The target is ribosome-binding factor A from a Dehalococcoidia bacterium.

Target sequence: MTRRTDRINGVLRQEISKLLSHELNDPRLSGVVSITQVETSTDLRRARVYVSVLGDQQEKNTVLSGINSATRFMRRELGERLTIRYVPELSFVLDESLDEAERIFNLMDNLGTNGHSDGDNKG

Starting minibinder sequence: NSLRKIRRTALFLIYLFKNFIKDGSEEMKEQHLVNIEKASKILRKLGKEAGKEEEVEAFIKVMRELVDAQ

A model of the two together, with the target as the first chain:
């Protein structure tokens, strides 16, 4: 939307990813976790942080629980590292676009419509 | 279902490799590589359990070659 929010979205994505990788030793966060997108409101008071998690729904919920328990710590660290007057409130949501892609492939297989292929060839 | 898990993990790897290529930040690239290693390990384990080791290694090789071509 605005160039200012695009810039802070990128910075927040980088710094949140760094904190998750380096500063949080929570076993709930040990799997494959990626910050895919940050959307900061135009007034800079709120930021929605999209998280992709490899796993089933239980594993995804476990990761969100670990992230949510660390939200206050992350806001504090962001304030110190970015030297900004007000760190947006962080809201973490699952990015399930890969799960939707998988669901679509499963539906297409059930319909049998588009050239059933063995995909990767049998090895 | 191990074949469904293989598909899910492979899709996640495709996403990670795409973002490694697209992302301009060295810090983000390093984080994508860590995740790529973790997801590749999971995929290899699933392949071994499903008798699909050769297919999994071919997939990973193709993905790495695409990154090397950048």
């Amino acid at each position: 939307m605005t160039r200012r929010t695009d810039r802070i979205n990128g910075v927040l994505r980088q710094e949140i990813s760094k904190l998750l990788s380096h500063e949080l030793n929570d076993p709930r966060l040990s799997g494959v976790v990626s910050i895919t997108q940050v959307e900061t409101s135009t007034d800079l008071r709120r930021a929605r942080v999209y998280v992709s998690v490899l796993g089933d729904q239980q594993e995804k919920n476990t990761v969100l629980s670990g992230i949510n328990s660390a939200t206050r710590f992350m806001r504090r660290e962001l304030g110190e590292r970015l030297t900004i007057r007000y760190v947006p409130e962080l809201s973490f949501v699952l990015d399930e676009s890969l799960d939707e892609a998988e669901r679509i492939f499963n539906l297409m297989d059930n319909l049998g419509t588009n050239g059933h292929s063995d995909g990767d060839n049998k090895g | 279902n191990s074949l469904r898990k293989i598909r899910r993990t492979a899709l996640f790897l495709i996403y990670l490799f795409k973002n490694f290529i697209k992302d301009g930040s060295e810090e983000m690239k390093e984080q994508h590589l860590v995740n790529i290693e973790k997801a590749s390990k999971i995929l290899r384990k699933l392949g071994k359990e499903a008798g699909k080791e050769e297919e999994v290694e071919a997939f990973i090789k193709v993905m790495r070659e695409l990154v090397d071509a950048q």

Every structure and binding outcome described here comes from computation, and none has been measured.

Problem: Is a variant that changes the binder's phenylalanine 12 to tryptophan, leucine 16 to lysine and alanine 39 to serine predicted to strengthen or weaken binding?

Solution: It is predicted to weaken binding greatly, and the starting design remains the current lead. In that design, Phe12 on the first helix rests against target Val32, Ser52, Val53, Leu54 and Leu98. Binder Leu16 grazes target Val32, and Ala39, on the second helix, grazes Val32 and Leu54. The variant has no reliable bound arrangement. Extra bulk, charge and polarity around this largely hydrophobic patch could each contribute.

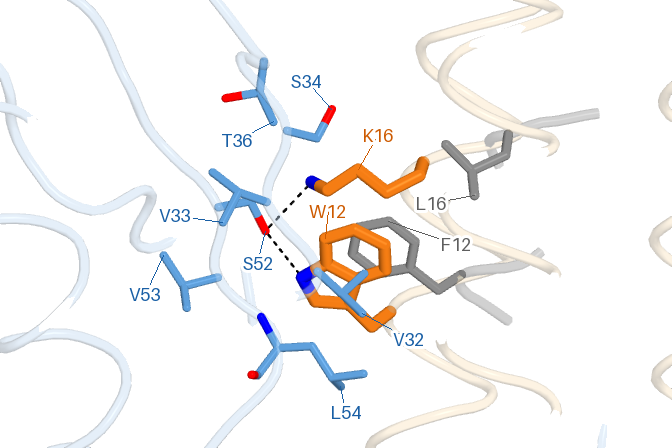
Phenylalanine 12 to tryptophan and leucine 16 to lysine near target Val32 and Leu54, with old side chains gray, new ones orange and target residues blue. These views use one predicted model apiece and draw its polar contacts as dashes; the text follows the consensus of the predictions, so the two can differ.

Problem: Classify the effect of glutamate 55 to alanine on predicted binding as increased, decreased or unchanged.

Solution: Essentially unchanged, so the current lead stands. Neither side chain at this third-helix position keeps steady contact with the target. Elsewhere, binder Met28 loses its packing against target Arg13, at no evident cost.

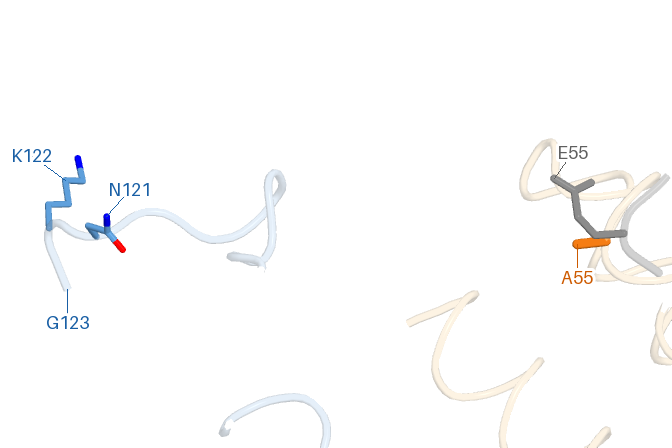
Glutamate 55 to alanine, with target Asn121, Lys122 and Gly123.

Problem: After the mutation of arginine 7 to threonine, does predicted binding go down?

Solution: No, it stays level, and Arg7 is kept. From the first helix, this arginine forms a hydrogen bond with target Asn106 and a salt bridge with Asp109, whereas threonine only brushes target Glu102 and Phe105. The lost interactions appear dispensable, perhaps because water competes well for such polar groups.

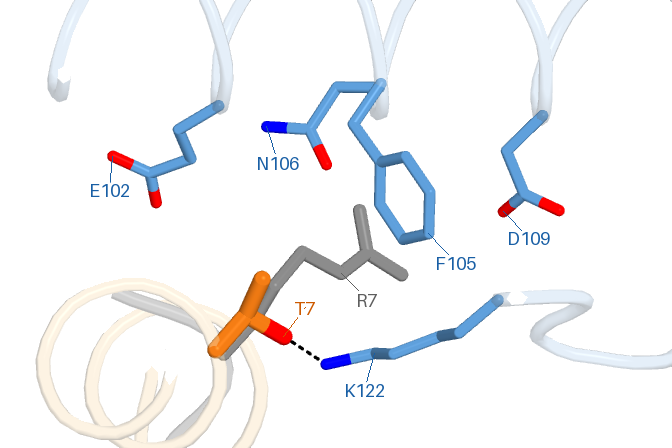
Arginine 7 to threonine, with target Glu102, Phe105, Asn106 and Asp109.

Problem: Does leucine 11 to arginine confer improved recognition of the target?

Solution: No, predicted recognition worsens, and the current lead holds. Leu11, on the first helix, lies against target Glu102 and Phe105. Arginine keeps only the Phe105 contact, and binder Arg8 loses its salt bridge to Glu102. Although the new positive charge might seem to suit a nearby glutamate, no new ion pair forms. In this setting, the disturbance around Glu102 may account for the decline.

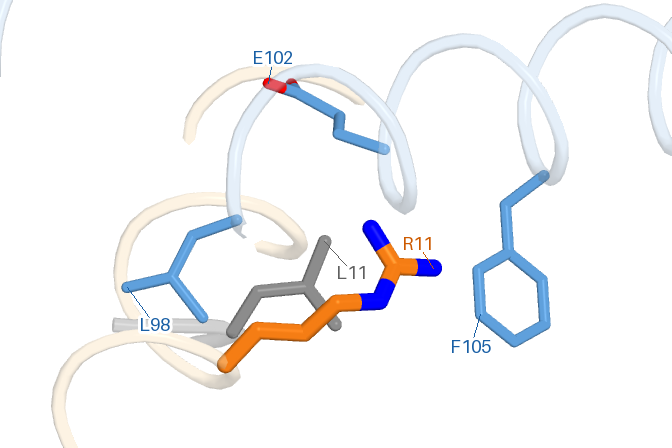
Leucine 11 to arginine, with target Leu98, Glu102 and Phe105.

Problem: Is the glutamate 54 to leucine variant predicted to bind more strongly or more weakly?

Solution: Neither; predicted binding stays about the same, and the mutation is dropped. This third-helix position has no lasting target contact before or after, so the added hydrophobic surface apparently finds no partner.

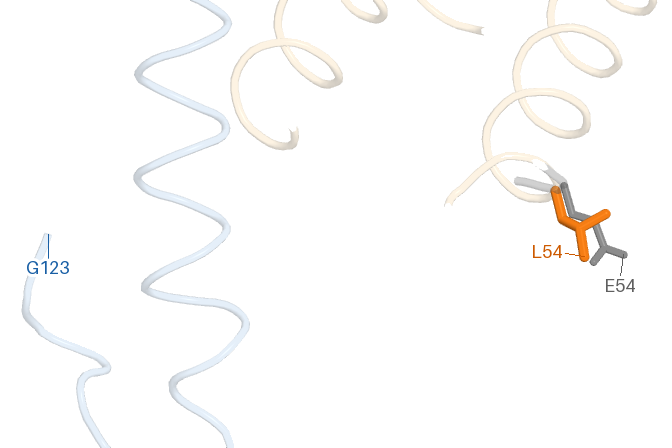
Glutamate 54 to leucine, with target Gly123.

Problem: With glutamate 27 changed to valine, is predicted binding increased, decreased or unchanged?

Solution: Increased, and this variant becomes the current lead. Glu27, on the second helix, packs against target Lys18 but also sits close to the negative charge of target Glu15. Valine preserves the Lys18 contact and carries no charge. The likely gain is relief from repulsion, together with a nonpolar surface that suits the hydrocarbon stem of lysine.

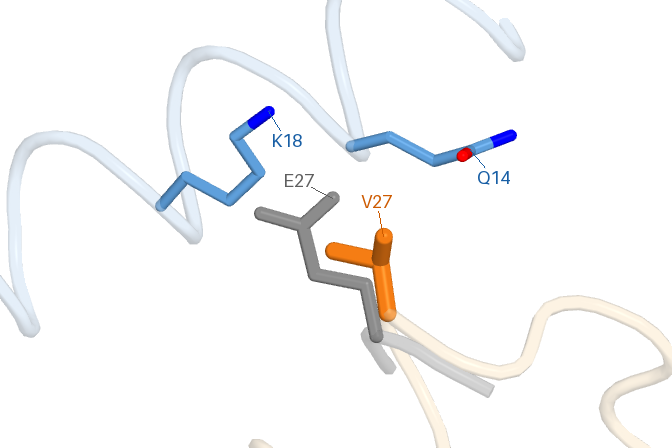
Glutamate 27 to valine, with target Gln14 and Lys18.

Problem: Does predicted binding fall once arginine 4 is mutated to glutamate?

Solution: No, it holds roughly steady, and the current lead keeps Arg4. Near the start of the first helix, arginine leans on target Asn106, while glutamate makes only glancing contact with Glu102 and Asn106. Tolerance of a full charge reversal suggests that this position contributes little.

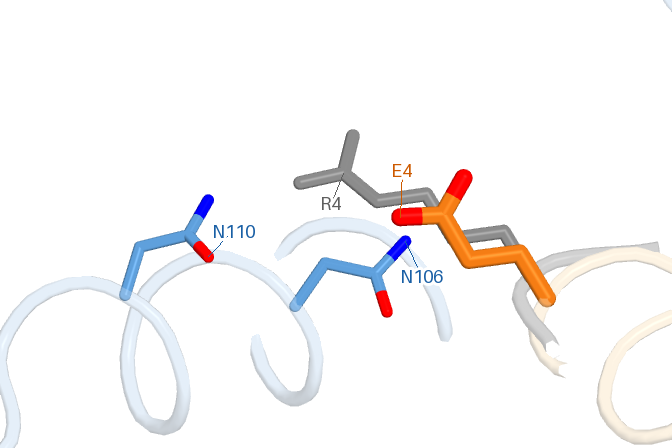
Arginine 4 to glutamate, with target Asn106 and Asn110.

Problem: Does tyrosine 15 to phenylalanine improve recognition of the target?

Solution: Yes, predicted recognition improves, and Phe15 joins Val27 in the current lead. Both rings pack from the first helix against target Thr36 and Leu98, so the contacts alone do not explain the gain. The chemical difference is tyrosine's hydroxyl group, which has no evident hydrogen-bond partner on the target. Removing it may spare the cost of taking a polar group out of water.

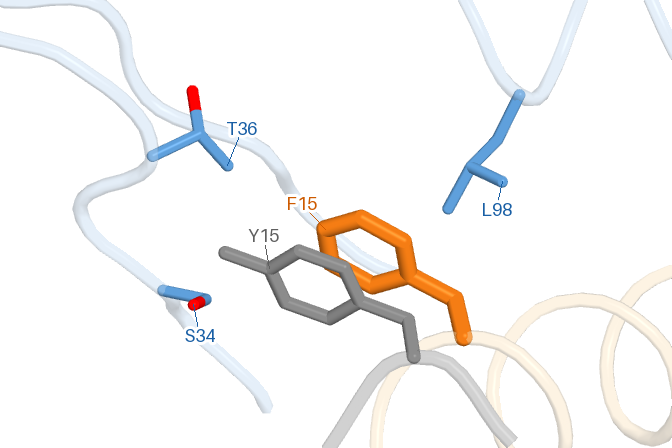
Tyrosine 15 to phenylalanine, with target Ser34, Thr36 and Leu98.

Problem: Taken together, are arginine 7 to isoleucine, arginine 8 to tryptophan and alanine 39 to serine predicted to strengthen or weaken binding?

Solution: They are predicted to weaken it sharply, and none is kept. Position 7 trades a hydrogen bond to target Asn106 for packing on Phe105. Trp8 still touches target Glu102 and reaches Gly55 and Asp56, but cannot form arginine's salt bridge to Glu102. Ser39, like alanine, just skims target Val32 and Leu54. Binder Leu11 also loses target Phe105, while binder Arg4 gains a salt bridge to Asp109. Since position 7 tolerated threonine, losing the charge at position 8 is a plausible cause, but this variant does not isolate it.

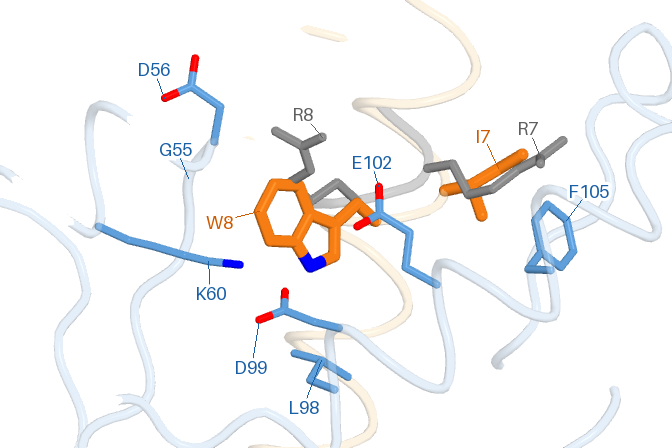
Arginine 8 to tryptophan and arginine 7 to isoleucine, with target Gly55, Asp56, Glu102 and Phe105.

Problem: Classify predicted binding after aspartate 23 to methionine as increased, decreased or unchanged.

Solution: Decreased, by a wide margin, so Asp23 stays. It sits in the loop between the first two helices and forms a salt bridge with target Arg13, which methionine hardly reaches. Binder Gln31 also gives up a hydrogen bond to target Ser21 and picks up packing on Lys18. The ion pair probably helps position the loop and the following helix. Unlike the salt bridge from binder Arg7, this one appears important.

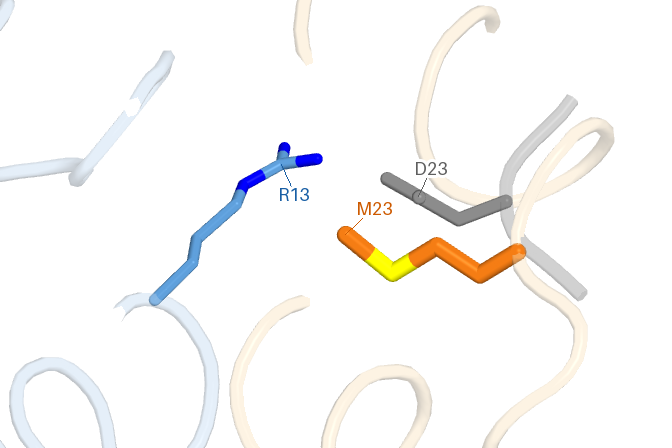
Aspartate 23 to methionine, with target Arg13.

Problem: After lysine 61 is changed to glutamate, does predicted binding go down?

Solution: No, it stays level, and the current lead is retained. Neither residue at this third-helix position engages the target steadily. A hydrogen bond appears between binder Arg4 and target Asn106, without a clear benefit.

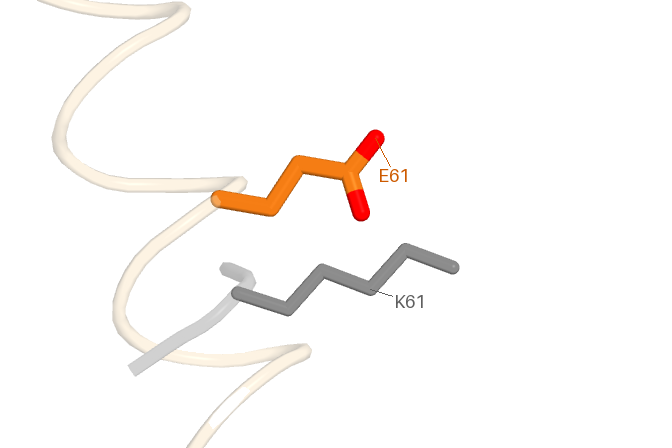
Lysine 61 to glutamate, with no target residue close enough to draw.

Problem: Does leucine 16 to phenylalanine confer better recognition of the target?

Solution: No, predicted recognition becomes much worse, and Leu16 is kept. Leucine only grazes target Val32, whereas the larger ring packs against both Val32 and Ser34. However, binder Phe12, one helical turn away, loses target Val32 and Ser52, and binder Arg8 gains a hydrogen bond to the backbone of target Gly55. The added bulk seems to shift how the first helix sits. A light contact does not necessarily mean there is room to fill.

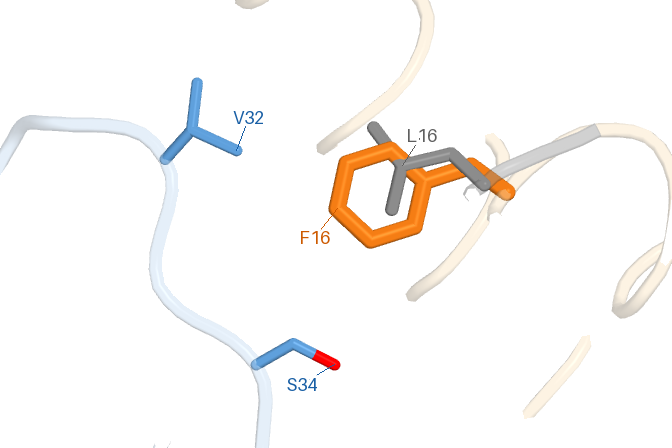
Leucine 16 to phenylalanine, with target Val32 and Ser34.

Problem: Is a variant with arginine 4 to lysine, asparagine 35 to tyrosine and alanine 39 to serine predicted to bind more strongly or more weakly?

Solution: Far more weakly, by prediction, so the current lead stands. No dependable complex emerges. In the current lead, Arg4 only skims target Glu102 and Asn106, and Ala39 skims Val32 and Leu54. Asn35, on the second helix, packs on target Val32 and hydrogen-bonds to the backbone of Val33, an arrangement that a bulky tyrosine is unlikely to reproduce. Yet Ser39 has also appeared in two earlier, much poorer variants, so the cause remains open.

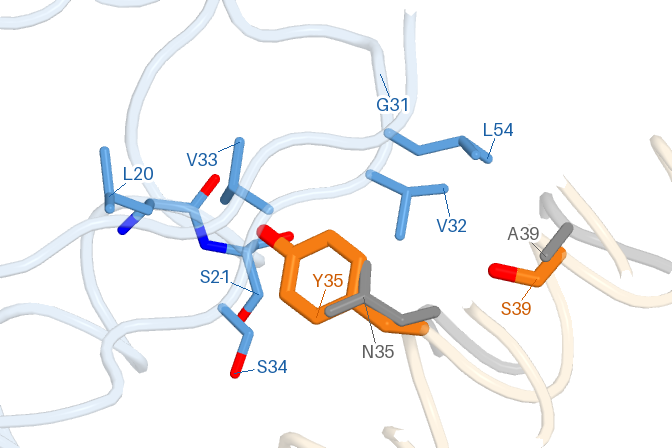
Asparagine 35 to tyrosine and alanine 39 to serine, with target Gly31, Val32, Val33 and Leu54.

Problem: Classify the joint effect of leucine 11 to arginine, glycine 24 to glutamate and methionine 63 to isoleucine on predicted binding as increased, decreased or unchanged.

Solution: Increased, and all three enter the current lead. Arg11 again keeps target Phe105 and gives up leucine's contact with Glu102, but this time binder Arg8 does not lose its salt bridge. Binder Phe15 also gains packing on target Ser52. Position 24, in the loop, and position 63, on the third helix, make no steady target contact before or after, though they might influence the binder's shape. Arg11 alone lowered predicted binding in an earlier background, so the credit belongs to the combination in this one.

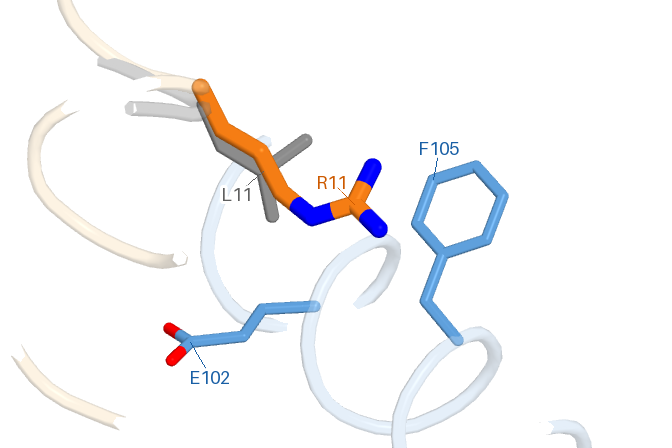
Leucine 11 to arginine, with target Glu102 and Phe105.

Problem: In this updated background, does lysine 61 to glutamate lower predicted binding?

Solution: No, it again stays about level, and Lys61 remains. Both side chains still lack steady target contact, which supports the idea that charge matters little at this spot.

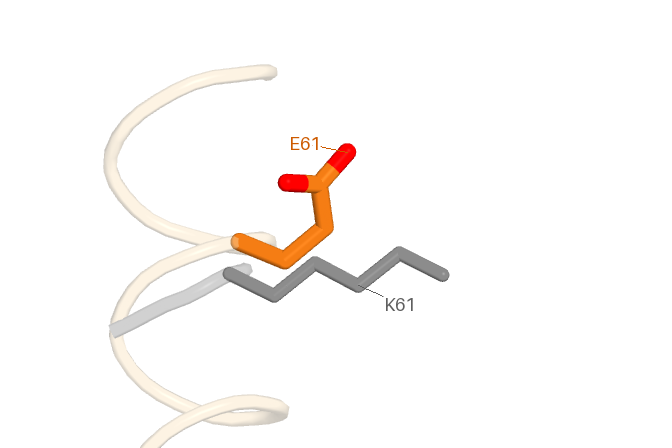
Lysine 61 to glutamate in the updated background, with no target residue near enough to show.

Problem: Do arginine 11 to threonine, phenylalanine 12 to leucine and serine 25 to leucine together improve recognition of the target?

Solution: No, predicted recognition deteriorates severely, and the current lead is unchanged. The variant has no trustworthy placement on the target. It shortens the residue resting on target Phe105, removes the ring that spans target Val32, Leu54 and Leu98, and replaces the loop serine that packs against and hydrogen-bonds to target Gln14. Any of these could matter, and their effects cannot be separated.

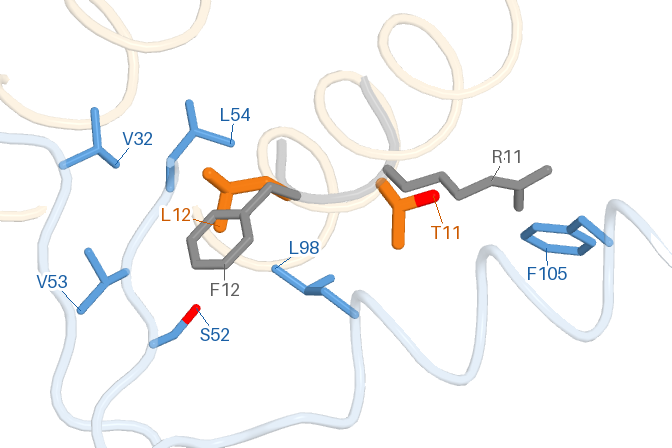
Phenylalanine 12 to leucine and arginine 11 to threonine, with target Val32, Leu54, Leu98 and Phe105.

Problem: Is the phenylalanine 12 to histidine variant predicted to strengthen or weaken binding?

Solution: Neither; predicted binding is about the same, and Phe12 is kept. Histidine retains target Leu54 and Leu98 but loses Val32, Ser52 and Val53. Binder Phe15 loses target Thr36, while binder Asn35 gains a hydrogen bond to target Ser34. A smaller flat ring may preserve the packing that matters most, or the new hydrogen bond may compensate.

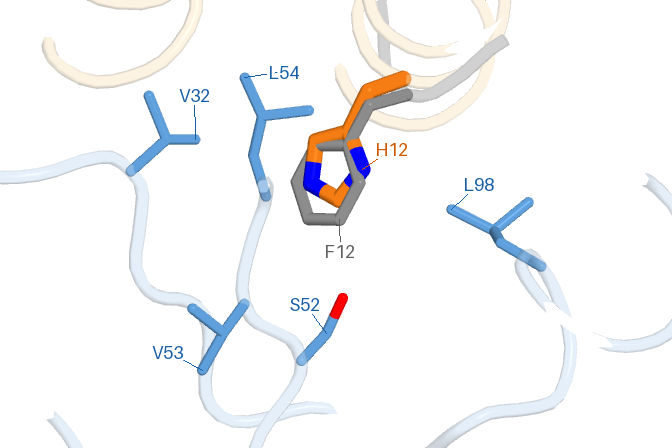
Phenylalanine 12 to histidine, with target Val32, Ser52, Val53, Leu54 and Leu98.

Problem: With arginine 11 to asparagine, phenylalanine 12 to threonine and lysine 38 to phenylalanine, is predicted binding increased, decreased or unchanged?

Solution: Greatly decreased, and the variant, which yields no convincing bound structure, is set aside. Short polar side chains replace those covering target Phe105 and the patch around Leu54. On the second helix, phenylalanine cannot supply the hydrogen bonds that Lys38 donates to the backbone of target Ser30 and Gly31. Each change is a plausible liability, but none is tested alone.

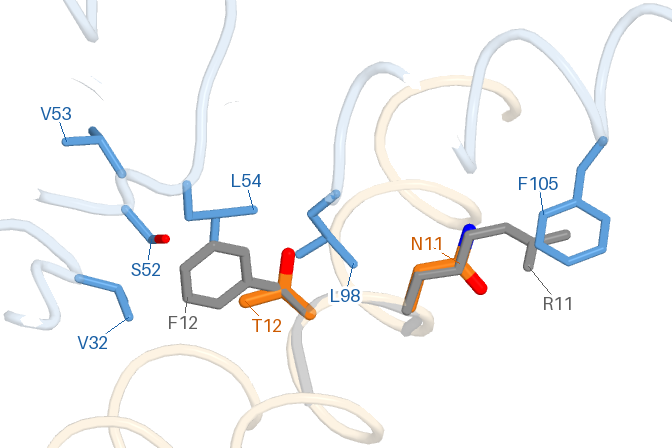
Phenylalanine 12 to threonine and arginine 11 to asparagine, overlaid on the current lead's pose, with target Val32, Leu54, Leu98 and Phe105.

The best design overall carries leucine 11 to arginine, tyrosine 15 to phenylalanine, glycine 24 to glutamate, glutamate 27 to valine and methionine 63 to isoleucine. It is predicted to bind far better than the starting design, and its interface is modelled with confidence.

Final sequence: NSLRKIRRTARFLIFLFKNFIKDESEVMKEQHLVNIEKASKILRKLGKEAGKEEEVEAFIKVIRELVDAQ

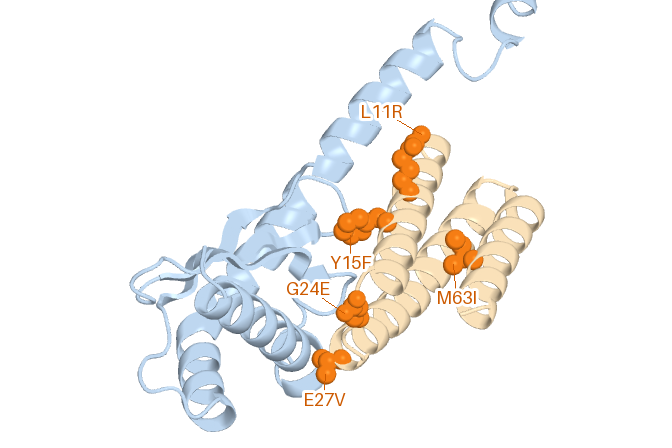
The final complex, with the target pale blue, the binder pale orange and side chains that differ from the start as orange spheres.

The predictions favor a binder whose first helix lays flat rings on the target's hydrophobic patch. Position 12 covers target Val32, Leu54 and Leu98 with phenylalanine, though histidine is tolerated. Position 15, against target Thr36, Ser52 and Leu98, prefers phenylalanine to tyrosine. Beside them, the best design keeps Arg8 paired with target Glu102 and a long side chain at position 11 on target Phe105, where arginine's value depends on the rest of the sequence.

In the loop and second helix, the predictions favor aspartate at position 23 facing target Arg13 and uncharged valine at position 27 against target Gln14 and Lys18. Binder Met28 packs on target Arg13, Gln14 and Ser17. Binder Ser25 hydrogen-bonds to target Gln14, Gln31 to Ser21 and His22, and Asn35 and Lys38 to the target backbone at Val33, Ser30 and Gly31. None of these is tested individually, so keeping them is the cautious choice.

The single mutations tried at binder positions 4, 7, 54, 55 and 61 make little predicted difference. The predictions argue against negative charge at position 27, a bulky ring at position 16 and loss of the aspartate at position 23, and, less certainly, against serine at position 39 or changing several contact residues at once.